The target is a bacterial lactate dehydrogenase.

Target sequence: MPRIVYFTSQNPAVSRILLEYAPADFEIVVHPIDTDDEKKISLVGDADFLLLFPGRLSGAVLKAAKNVKLIQLVSAGFDELDLELCRKLGIQVANNGGTNAQDVAEHTVALILGVYRRLVDLDKFVRTNRWDELEIGLSTHTISGKTVGIIGLGHIGRQVARLLRGFGAYLIYNDVEEAQPELERELRISRLGLVELLQSSDIVTLHVPLTEQTRHLIGRRELSHMKTTALLINTCRGQVIDEQALTSILKENRIMGAGLDVLEEEPPDINHPLLSLENVLITPHVAGVTLDTWRRRSEIIYQNMQRVWEGNDPLSPLLTL

Starting minibinder sequence: MLEEKKYLTPEGYLVTYLRTRRKFMGELELPDGVMYVFHDHDLEKLEKLVMKKKEEVVRRESQ

The predicted pose of the binder on its target:
Amino acid sequence: MPRIVYFTSQNPAVSRILLEYAPADFEIVVHPIDTDDEKKISLVGDADFLLLFPGRLSGAVLKAAKNVKLIQLVSAGFDELDLELCRKLGIQVANNGGTNAQDVAEHTVALILGVYRRLVDLDKFVRTNRWDELEIGLSTHTISGKTVGIIGLGHIGRQVARLLRGFGAYLIYNDVEEAQPELERELRISRLGLVELLQSSDIVTLHVPLTEQTRHLIGRRELSHMKTTALLINTCRGQVIDEQALTSILKENRIMGAGLDVLEEEPPDINHPLLSLENVLITPHVAGVTLDTWRRRSEIIYQNMQRVWEGNDPLSPLLTL
Amino acid sequence: MLEEKKYLTPEGYLVTYLRTRRKFMGELELPDGVMYVFHDHDLEKLEKLVMKKKEEVVRRESQ
């Protein structure tokens, strides 16, 4: 009977959605992610699979995972997993990249519309007996006819482009890699340098992994290139933006606003200055968190484990032997 | 999911059996938040699997 050790920080009720999809011939043991390393070491010794939410394990625990055939991540992020050590230990690794691309892309559009149409404010106004029809049009916007700068044209960035194409936006992108000509034609999107993209865009949206090269990719200098009417959207990682610089320019109204699903520190301090700004919409790192995402993730997780158990490679691996 | 049974063992372990669309799911939850999960199409077989695991855990915790 294959044995799965699931280390998680997830609410048990949400985890039950994932656990429902497990095959009948698998045994699963669930532990909190904050379990001490010594206890984790004793647990992984007879595990055939590890399932992680978040994708975080120490090197000591990895070295103890002598029978593990696959480390399956519940999500796409692997920032805190030592893939090189996994390779040296002969442990395969897969994430859930692409399973939430639609959900993150839809949430990106939701943040754009949430800010552009002032959805949170207007709902609050009605509930507090305020019906202000005429003045609202001075501070609301439509996506149609706007230029959207997409920074990072991976799976999520491409899906954002497809959605915004449907809204009648003009699309430009910046990426370290040039997209294939067929994709550029499909999306009607053009590659620009970072500064030129920032200067041209009414909406800037970030879809890059966090690396040494992308840490504070958007700092004070980059923010100074944005239009005073521009909207900044971040659904990738908080550390891609210099958050102190962003806070300063938002307080000074040097850009129109921001929609943020991520912050440098999560959860933020209750007195975090961004929480008091009316031109900032914040969601608690849930862009990829839907019931639909949990179901898709669950199917891929156990399909990968079944494939590896049968001597095949996982679908969409981060690391194979 | 529909709850079929839920009870506390003498050792303080929480046992829950759920009907899913495809099969039954059994949960054995320890006080420290550790949870063992099993599935079977037959509830009676599932109950045996969960109780076997409980006996193994009791023996391990007593050593």
């Amino acid at each position: 009977m294959p044995r799965i050790v699931y280390f998680t920080s997830q609410n048990p009720a949400v985890s039950r959605i994932l656990l429902e999809y497990a095959p009948a011939d698998f045994e699963i043991v669930v532990h909190p992610i904050d379990t001490d390393d010594e206890k984790k070491i004793s647990l992984v010794g007879d595990a055939d699979f590890l399932l992680l939410f978040p994708g975080r394990l120490s090197g000591a625990v990895l070295k103890a995972a002598k029978n593990v055939k696959l480390i399956q991540l519940v999500s796409a992020g692997f920032d805190e997993l030592d893939l090189e050590l996994c390779r040296k230990l002969g442990i395969q690794v897969a994430n859930n990249g692409g399973t939430n691309a639609q959900d993150v892309a839809e949430h990106t559009v939701a943040l754009i519309l949430g800010v552009y149409r002032r959805l949170v404010d207007l709902d609050k106004f009605v509930r507090t007996n305020r019906w202000d029809e005429l003045e609202i049009g001075l501070s609301t916007h439509t996506i149609s006819g706007k230029t959207v700068g997409i920074i990072g044209l991976g799976h999520i960035g491409r899906q954002v482009a497809r959605l915004l194409r449907g809204f009648g936006a003009y699309l430009i992108y910046n990426d370290v890699e040039e997209a294939q000509p067929e994709l550029e034609r499909e999306l009607r999107i053009s590659r620009l340098g970072l500064v030129e993209l920032l200067q041209s865009s009414d909406i800037v949206t970030l879809h890059v992994p966090l690396t040494e090269q992308t840490r504070h990719l958007i700092g004070r200098r980059e923010l100074s290139h944005m239009k005073t009417t521009a909207l900044l959207i971040n659904t990738c990682r908080g550390q891609v933006i210099d958050e102190q610089a962003l806070t300063s320019i938002l307080k000074e109204n040097r850009i129109m606003g921001a929609g943020l699903d991520v912050l440098e520190e999560e959860p933020p301090d209750i007195n975090h200055p961004l929480l008091s700004l009316e031109n900032v919409l914040i969601t608690p790192h849930v862009a990829g968190v839907t019931l639909d995402t949990w179901r898709r993730r669950s199917e891929i997780i156990y399909q990968n484990m079944q494939r590896v158990w049968e001597g095949n490679d996982p679908l969409s691996p981060l690391l194979t032997l | 999911m529909l709850e079929e049974k839920k009870y506390l063992t003498p050792e303080g372990y929480l046992v829950t059996y759920l009907r899913t669309r495809r099969k039954f799911m059994g949960e054995l939850e320890l006080p420290d938040g550790v949870m063992y999960v099993f599935h079977d199409h037959d509830l009676e077989k599932l109950e045996k699997l969960v109780m076997k695991k409980k006996e193994e855990v009791v023996r391990r915790e007593s050593q």

All structures and effects on binding described here are computational predictions, not measurements.

## Mutant 1: V34N

V34N is predicted to impair binding, so the starting sequence remains the working design. Binder V34, in strand 4, rests against target H31, whereas the mutant cannot be placed reliably on the target. Asparagine is more polar and less suited to a strand, which may weaken this packing.

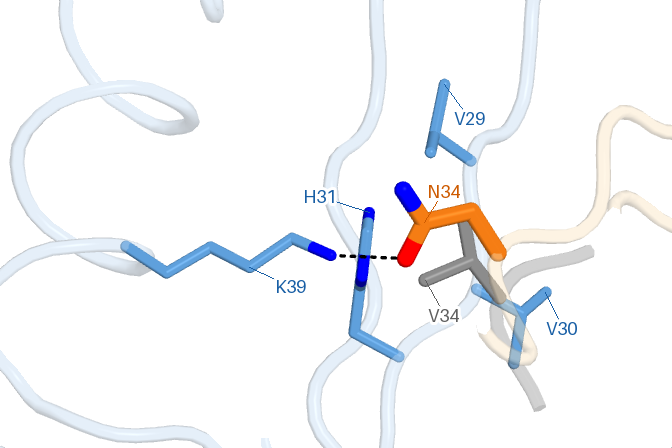
V34N is shown with target V29, V30, H31 and K39, with the old side chain gray, the new one orange and target residues blue. Throughout, dashed lines are the polar contacts of just the one model drawn; the text goes by what most predictions agree on, which may be fewer bonds.

## Mutant 2: L49K

L49K is predicted to be beneficial and enters the working design. In the binder's helix, L49 has no consistent target contact, while K49 just reaches target A24. A long, polar side chain may suit this edge of the interface, although so light a contact explains little.

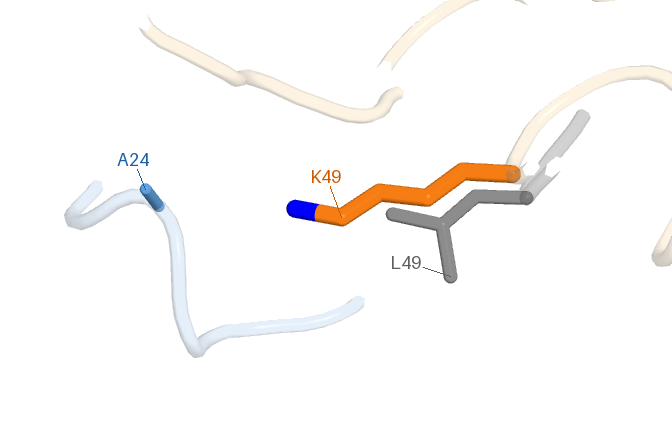
L49K is shown beside target A24.

## Mutant 3: L18W and M35L

Together, L18W and M35L are predicted to be strongly deleterious, and neither is kept. Binder L18, in strand 2, lies against target R16, and binder M35, in strand 4, meets target V30 through packing and backbone hydrogen bonding. The mutant has no dependable bound model. The bulky indole or the branched leucine may fit poorly, but their effects cannot be separated.

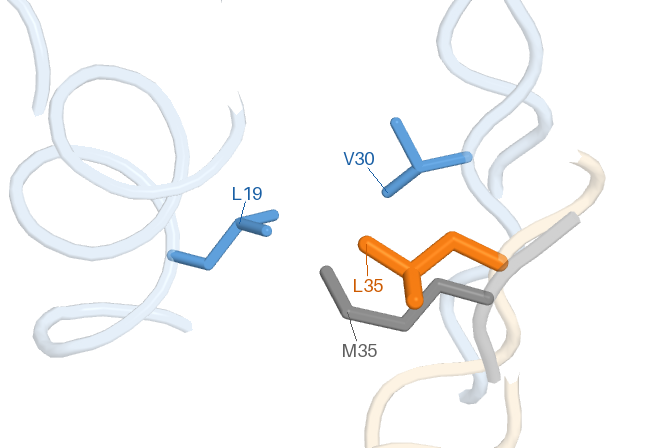
M35L is shown with target L19 and V30.

## Mutant 4: T16N

The prediction for T16N is impaired binding, and threonine stays. Either residue at this strand 2 position only grazes target R16. Elsewhere, binder M25 replaces binder M1 against target R16 and E20. These shifts offer no clear explanation, but β-branched threonine may support the strand better.

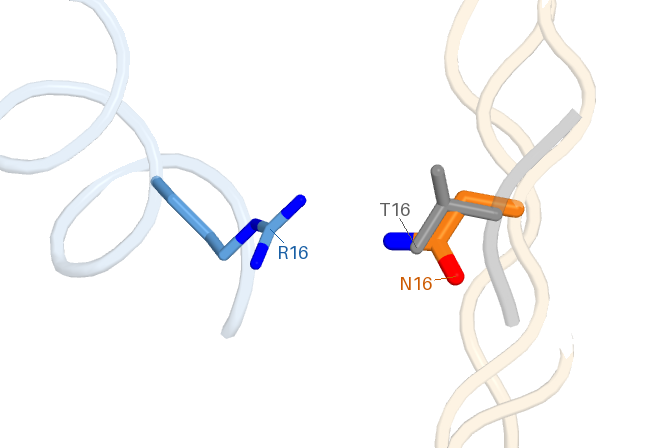
T16N is shown near target R16.

## Mutant 5: E27G and K53Q

Combining E27G with K53Q is predicted to impair binding severely, and both are discarded. Binder E27, in strand 3, forms a salt bridge with target R16, as does helical binder K53 with target E27. The mutant lacks both charges and has no well-defined placement. Lost charge pairing is a plausible cause, and glycine may also loosen the strand, but neither mutation is tested alone.

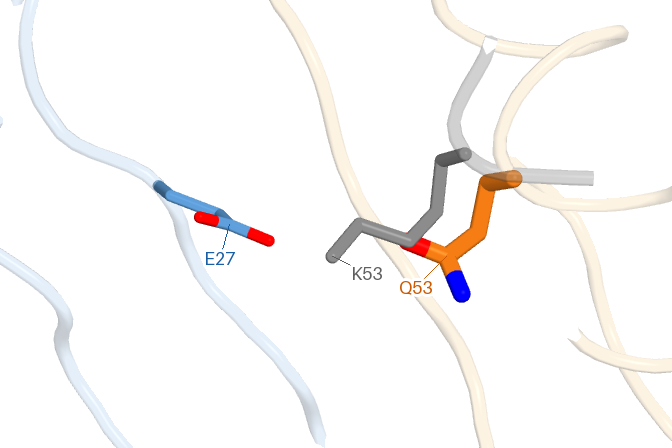
K53Q is shown with target E27.

## Mutant 6: V34H and Y36V

V34H with Y36V is predicted to be highly deleterious, leaving the working design unchanged. Binder V34 and Y36 share a face of strand 4 and cover target H31 and V29, respectively. How the mutant would sit is uncertain. A polar ring at position 34, a smaller side chain at 36, or both could spoil the fit.

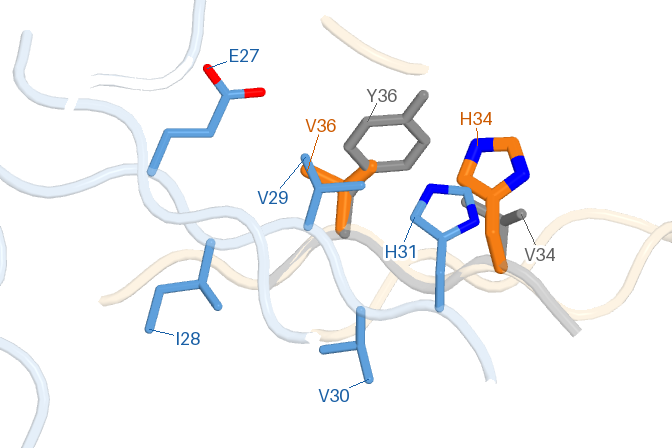
V34H and Y36V are shown along target E27 to H31.

## Mutant 7: T16Y

T16Y is predicted to impair binding greatly and is not retained. Binder T16 only brushes target R16, and no reliable complex emerges with tyrosine. There is little direct contact to lose, so, as with asparagine, the cost may lie in replacing a compact residue that supports strand 2.

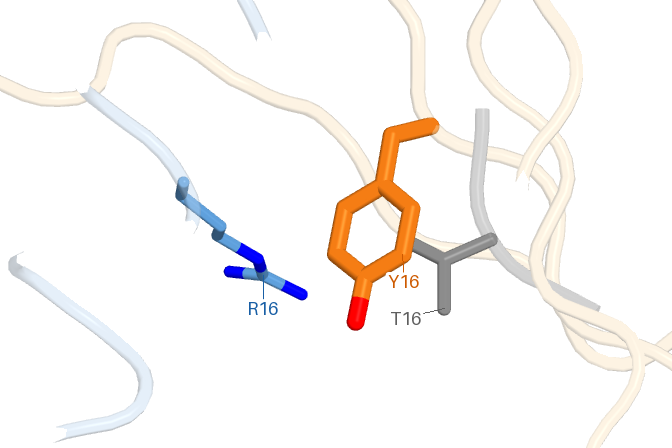
T16Y, overlaid on the working design's pose, is shown with target R16.

## Mutant 8: L18Q

A deleterious effect is predicted for L18Q, so leucine remains. Binder L18 lies along target R16, while the mutant's position on the target is unresolved. Arginine offers an aliphatic stem and a flat guanidinium group, which flexible, polar glutamine probably covers less well.

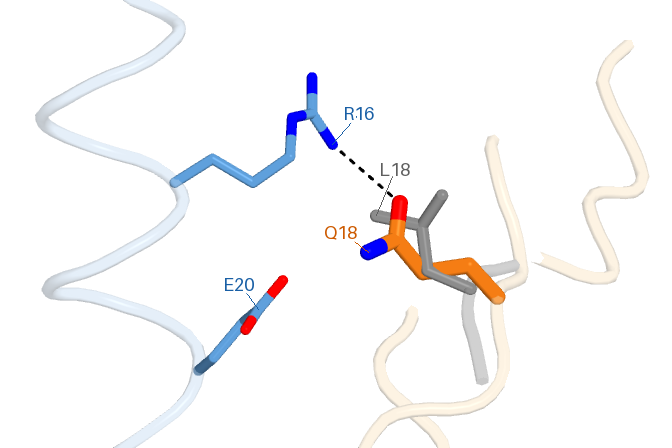
L18Q is shown with target R16 and E20.

## Mutant 9: K23Y

K23Y is predicted to impair binding and is set aside. From a binder loop, K23 hydrogen-bonds to the backbone of target E20 and A22, whereas Y23 keeps only the bond to A22. Binder M1 also leaves target R16 and E20, and binder M25 meets that arginine. Lysine's flexible ammonium group seems better able to bridge neighboring carbonyls where the target helix ends.

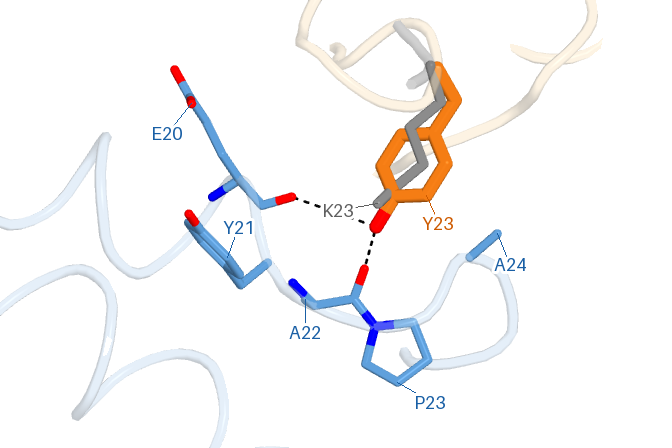
K23Y is shown beside target E20 to A24.

## Mutant 10: H39T

H39T is predicted to improve binding and is carried forward. In strand 4, binder H39 hydrogen-bonds to the backbone of target L19 and presses against target A22 and A24. Threonine bonds to the A22 backbone instead.

Further along the strand, binder G33 gains a backbone hydrogen bond to target H31, and binder V34 reaches target L43. Binder M25 gains target R16, while binder M1 loses target R16 and E20 and binder F38 loses target E27. A smaller residue at position 39 may let the whole strand settle more favorably.

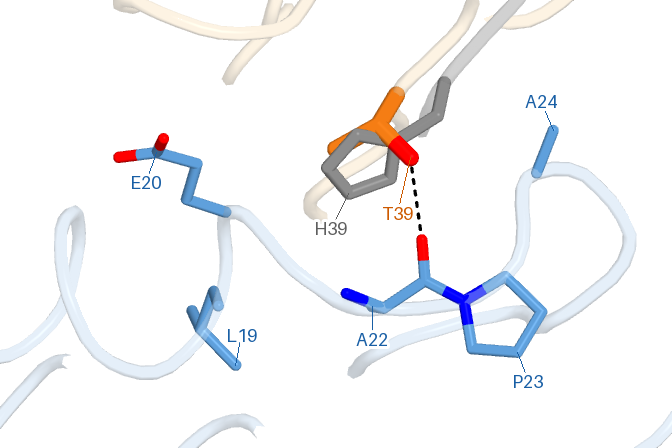
H39T is shown with target L19, E20, A22, P23 and A24.

## Mutant 11: L18Y and F38Y

The pair L18Y and F38Y is predicted to be beneficial, and both join the working design. Binder Y18 preserves the packing against target R16, although binder M25 loses its contact there. In strand 4, where F38 has no persistent partner, Y38 lies against target E27 and hydrogen-bonds to it. The added hydroxyl suits a carboxylate, and an aromatic ring suits arginine, so either mutation or both may contribute.

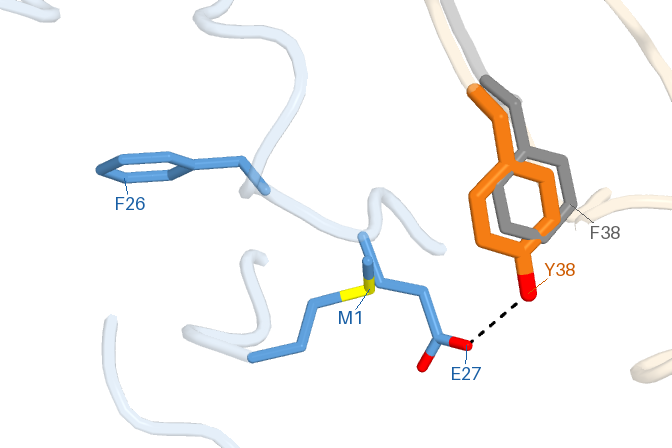
F38Y is shown with target M1, F26 and E27.

## Mutant 12: T20Y and G33Q

T20Y plus G33Q is predicted to be strongly deleterious, and the pair is dropped. Binder loop residue 20 still meets target E20. Binder Q33 retains the backbone bond to target H31 and adds packing against target P32, while binder R21 replaces binder M25 at target E20. These contacts do not account for so large an effect, though either larger side chain could introduce strain.

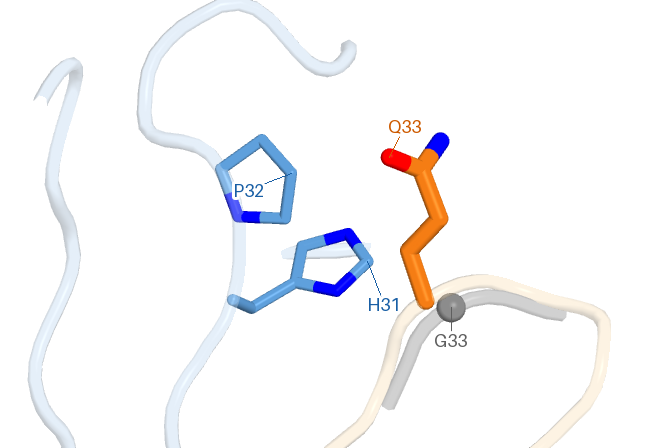
G33Q is shown with target H31 and P32.

## Mutant 13: T39S

T39S is predicted to be neutral, and the working design keeps threonine. The hydrogen bond from binder T39 to the backbone of target A22 gives way to faint contacts with target A22, P23 and A24. That bond therefore appears dispensable.

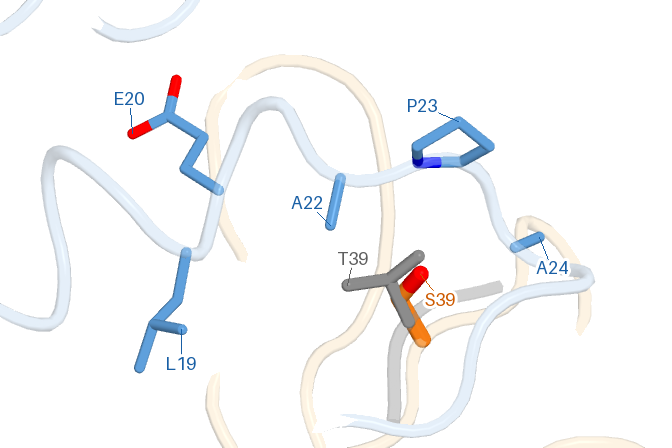
T39S is shown with target L19, E20, A22, P23 and A24.

## Mutant 14: M25F

Little change in binding is predicted for M25F, which is not adopted. Both side chains reach from binder strand 3 to target L19 and E20. Binder T20 loses its contact with target E20, and binder T39 its bond to target A22. Either hydrophobic residue seems able to cover this patch.

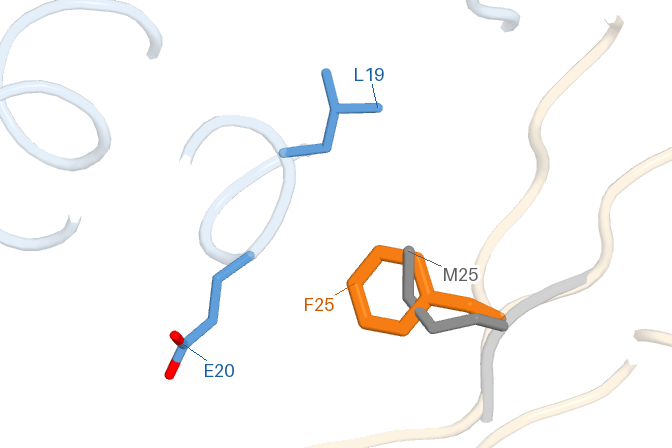
M25F is shown against target L19 and E20.

## Mutant 15: S62K

The predicted effect of S62K is neutral, and serine stays. Neither residue, near the end of the binder's helix, makes lasting contact with the target, which probably explains why the added charge matters little.

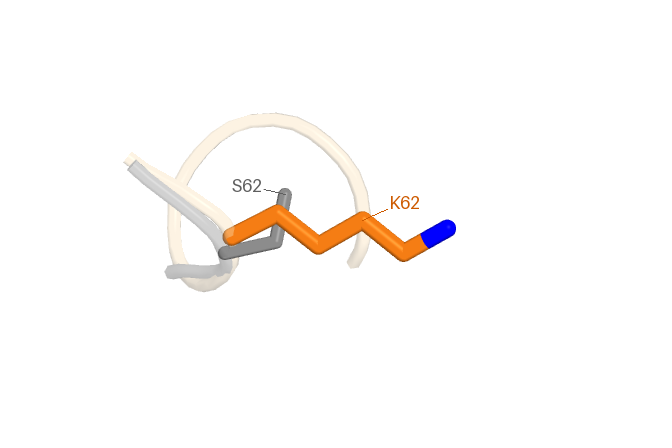
S62K is shown, with no target residue near enough to draw.

## Mutant 16: T39V

T39V is predicted to leave binding essentially unchanged and is not kept. Valine lacks the hydroxyl that bonds to the backbone of target A22, and it only skims target L19, E20, A22 and A24. Since serine, threonine and valine fare alike, their advantage over histidine probably comes from size rather than polarity.

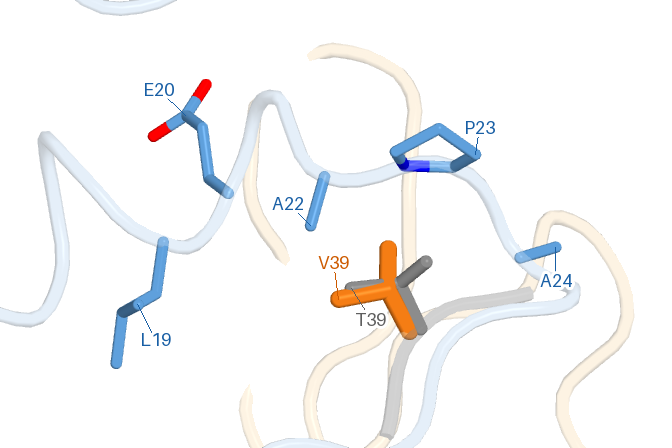
T39V is shown with target L19, E20, A22, P23 and A24.

## Mutant 17: V34S

V34S is predicted to be deleterious, so valine is retained. Binder V34 nestles against target H31 and L43. Serine keeps the H31 contact and adds a hydrogen bond there, but no longer reaches L43. Binder G33 loses its backbone bond to target H31, while binder Y36 gains contact with target E27. As with V34N, a polar group seems a poor substitute for nonpolar packing.

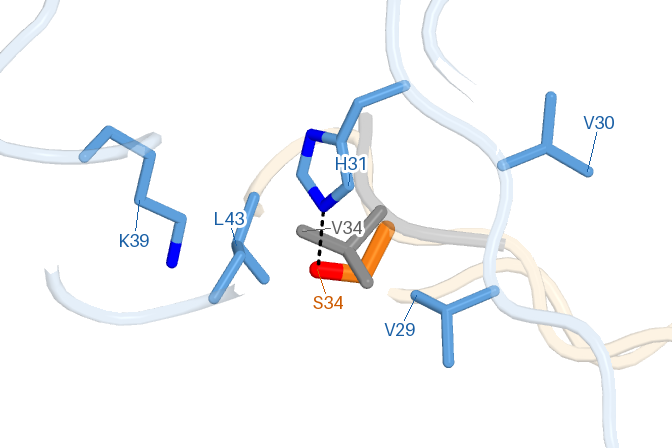
V34S is shown with target V29, V30, H31, K39 and L43.

## Final design and target preferences

The best design carries L18Y, F38Y, H39T and L49K and is predicted to bind far better than the starting sequence.

Final sequence: MLEEKKYLTPEGYLVTYYRTRRKFMGELELPDGVMYVYTDHDLEKLEKKVMKKKEEVVRRESQ

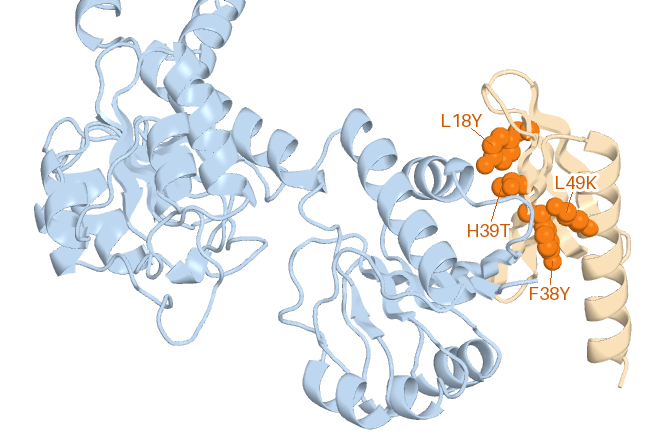
The final complex is shown with the target pale blue, the binder pale orange and side chains that differ from the start as orange spheres.

The predictions favor a binder strand paired with the target strand spanning E27 to H31, with the backbones of binder G33, M35 and V37 bonding to target H31, V30 and I28, respectively. Along the binder strand, they favor nonpolar valine at 34 and a small residue at 39. Binder Y36 covers target V29, and binder Y38 bonds to target E27, although its predicted benefit is seen only together with Y18.

Around the strand, the favored design places hydrophobic or aromatic residues at binder 18 and 25, against target R16, L19 and E20. Binder K23 bonds to the target backbone at E20 and A22, and binder K49 does so at A24 in the final model. Salt bridges join binder E4 and E27 to target R16, binder D32 to target K39, and binder K53 to target E27, despite the nearby positive charge of target R3.

In the binder, the predictions disfavor polar residues at 34, glutamine at 18, tyrosine at 23, and asparagine or tyrosine at 16. They strongly disfavor the pairs L18W/M35L, E27G/K53Q, V34H/Y36V and T20Y/G33Q, without showing which member of each is responsible.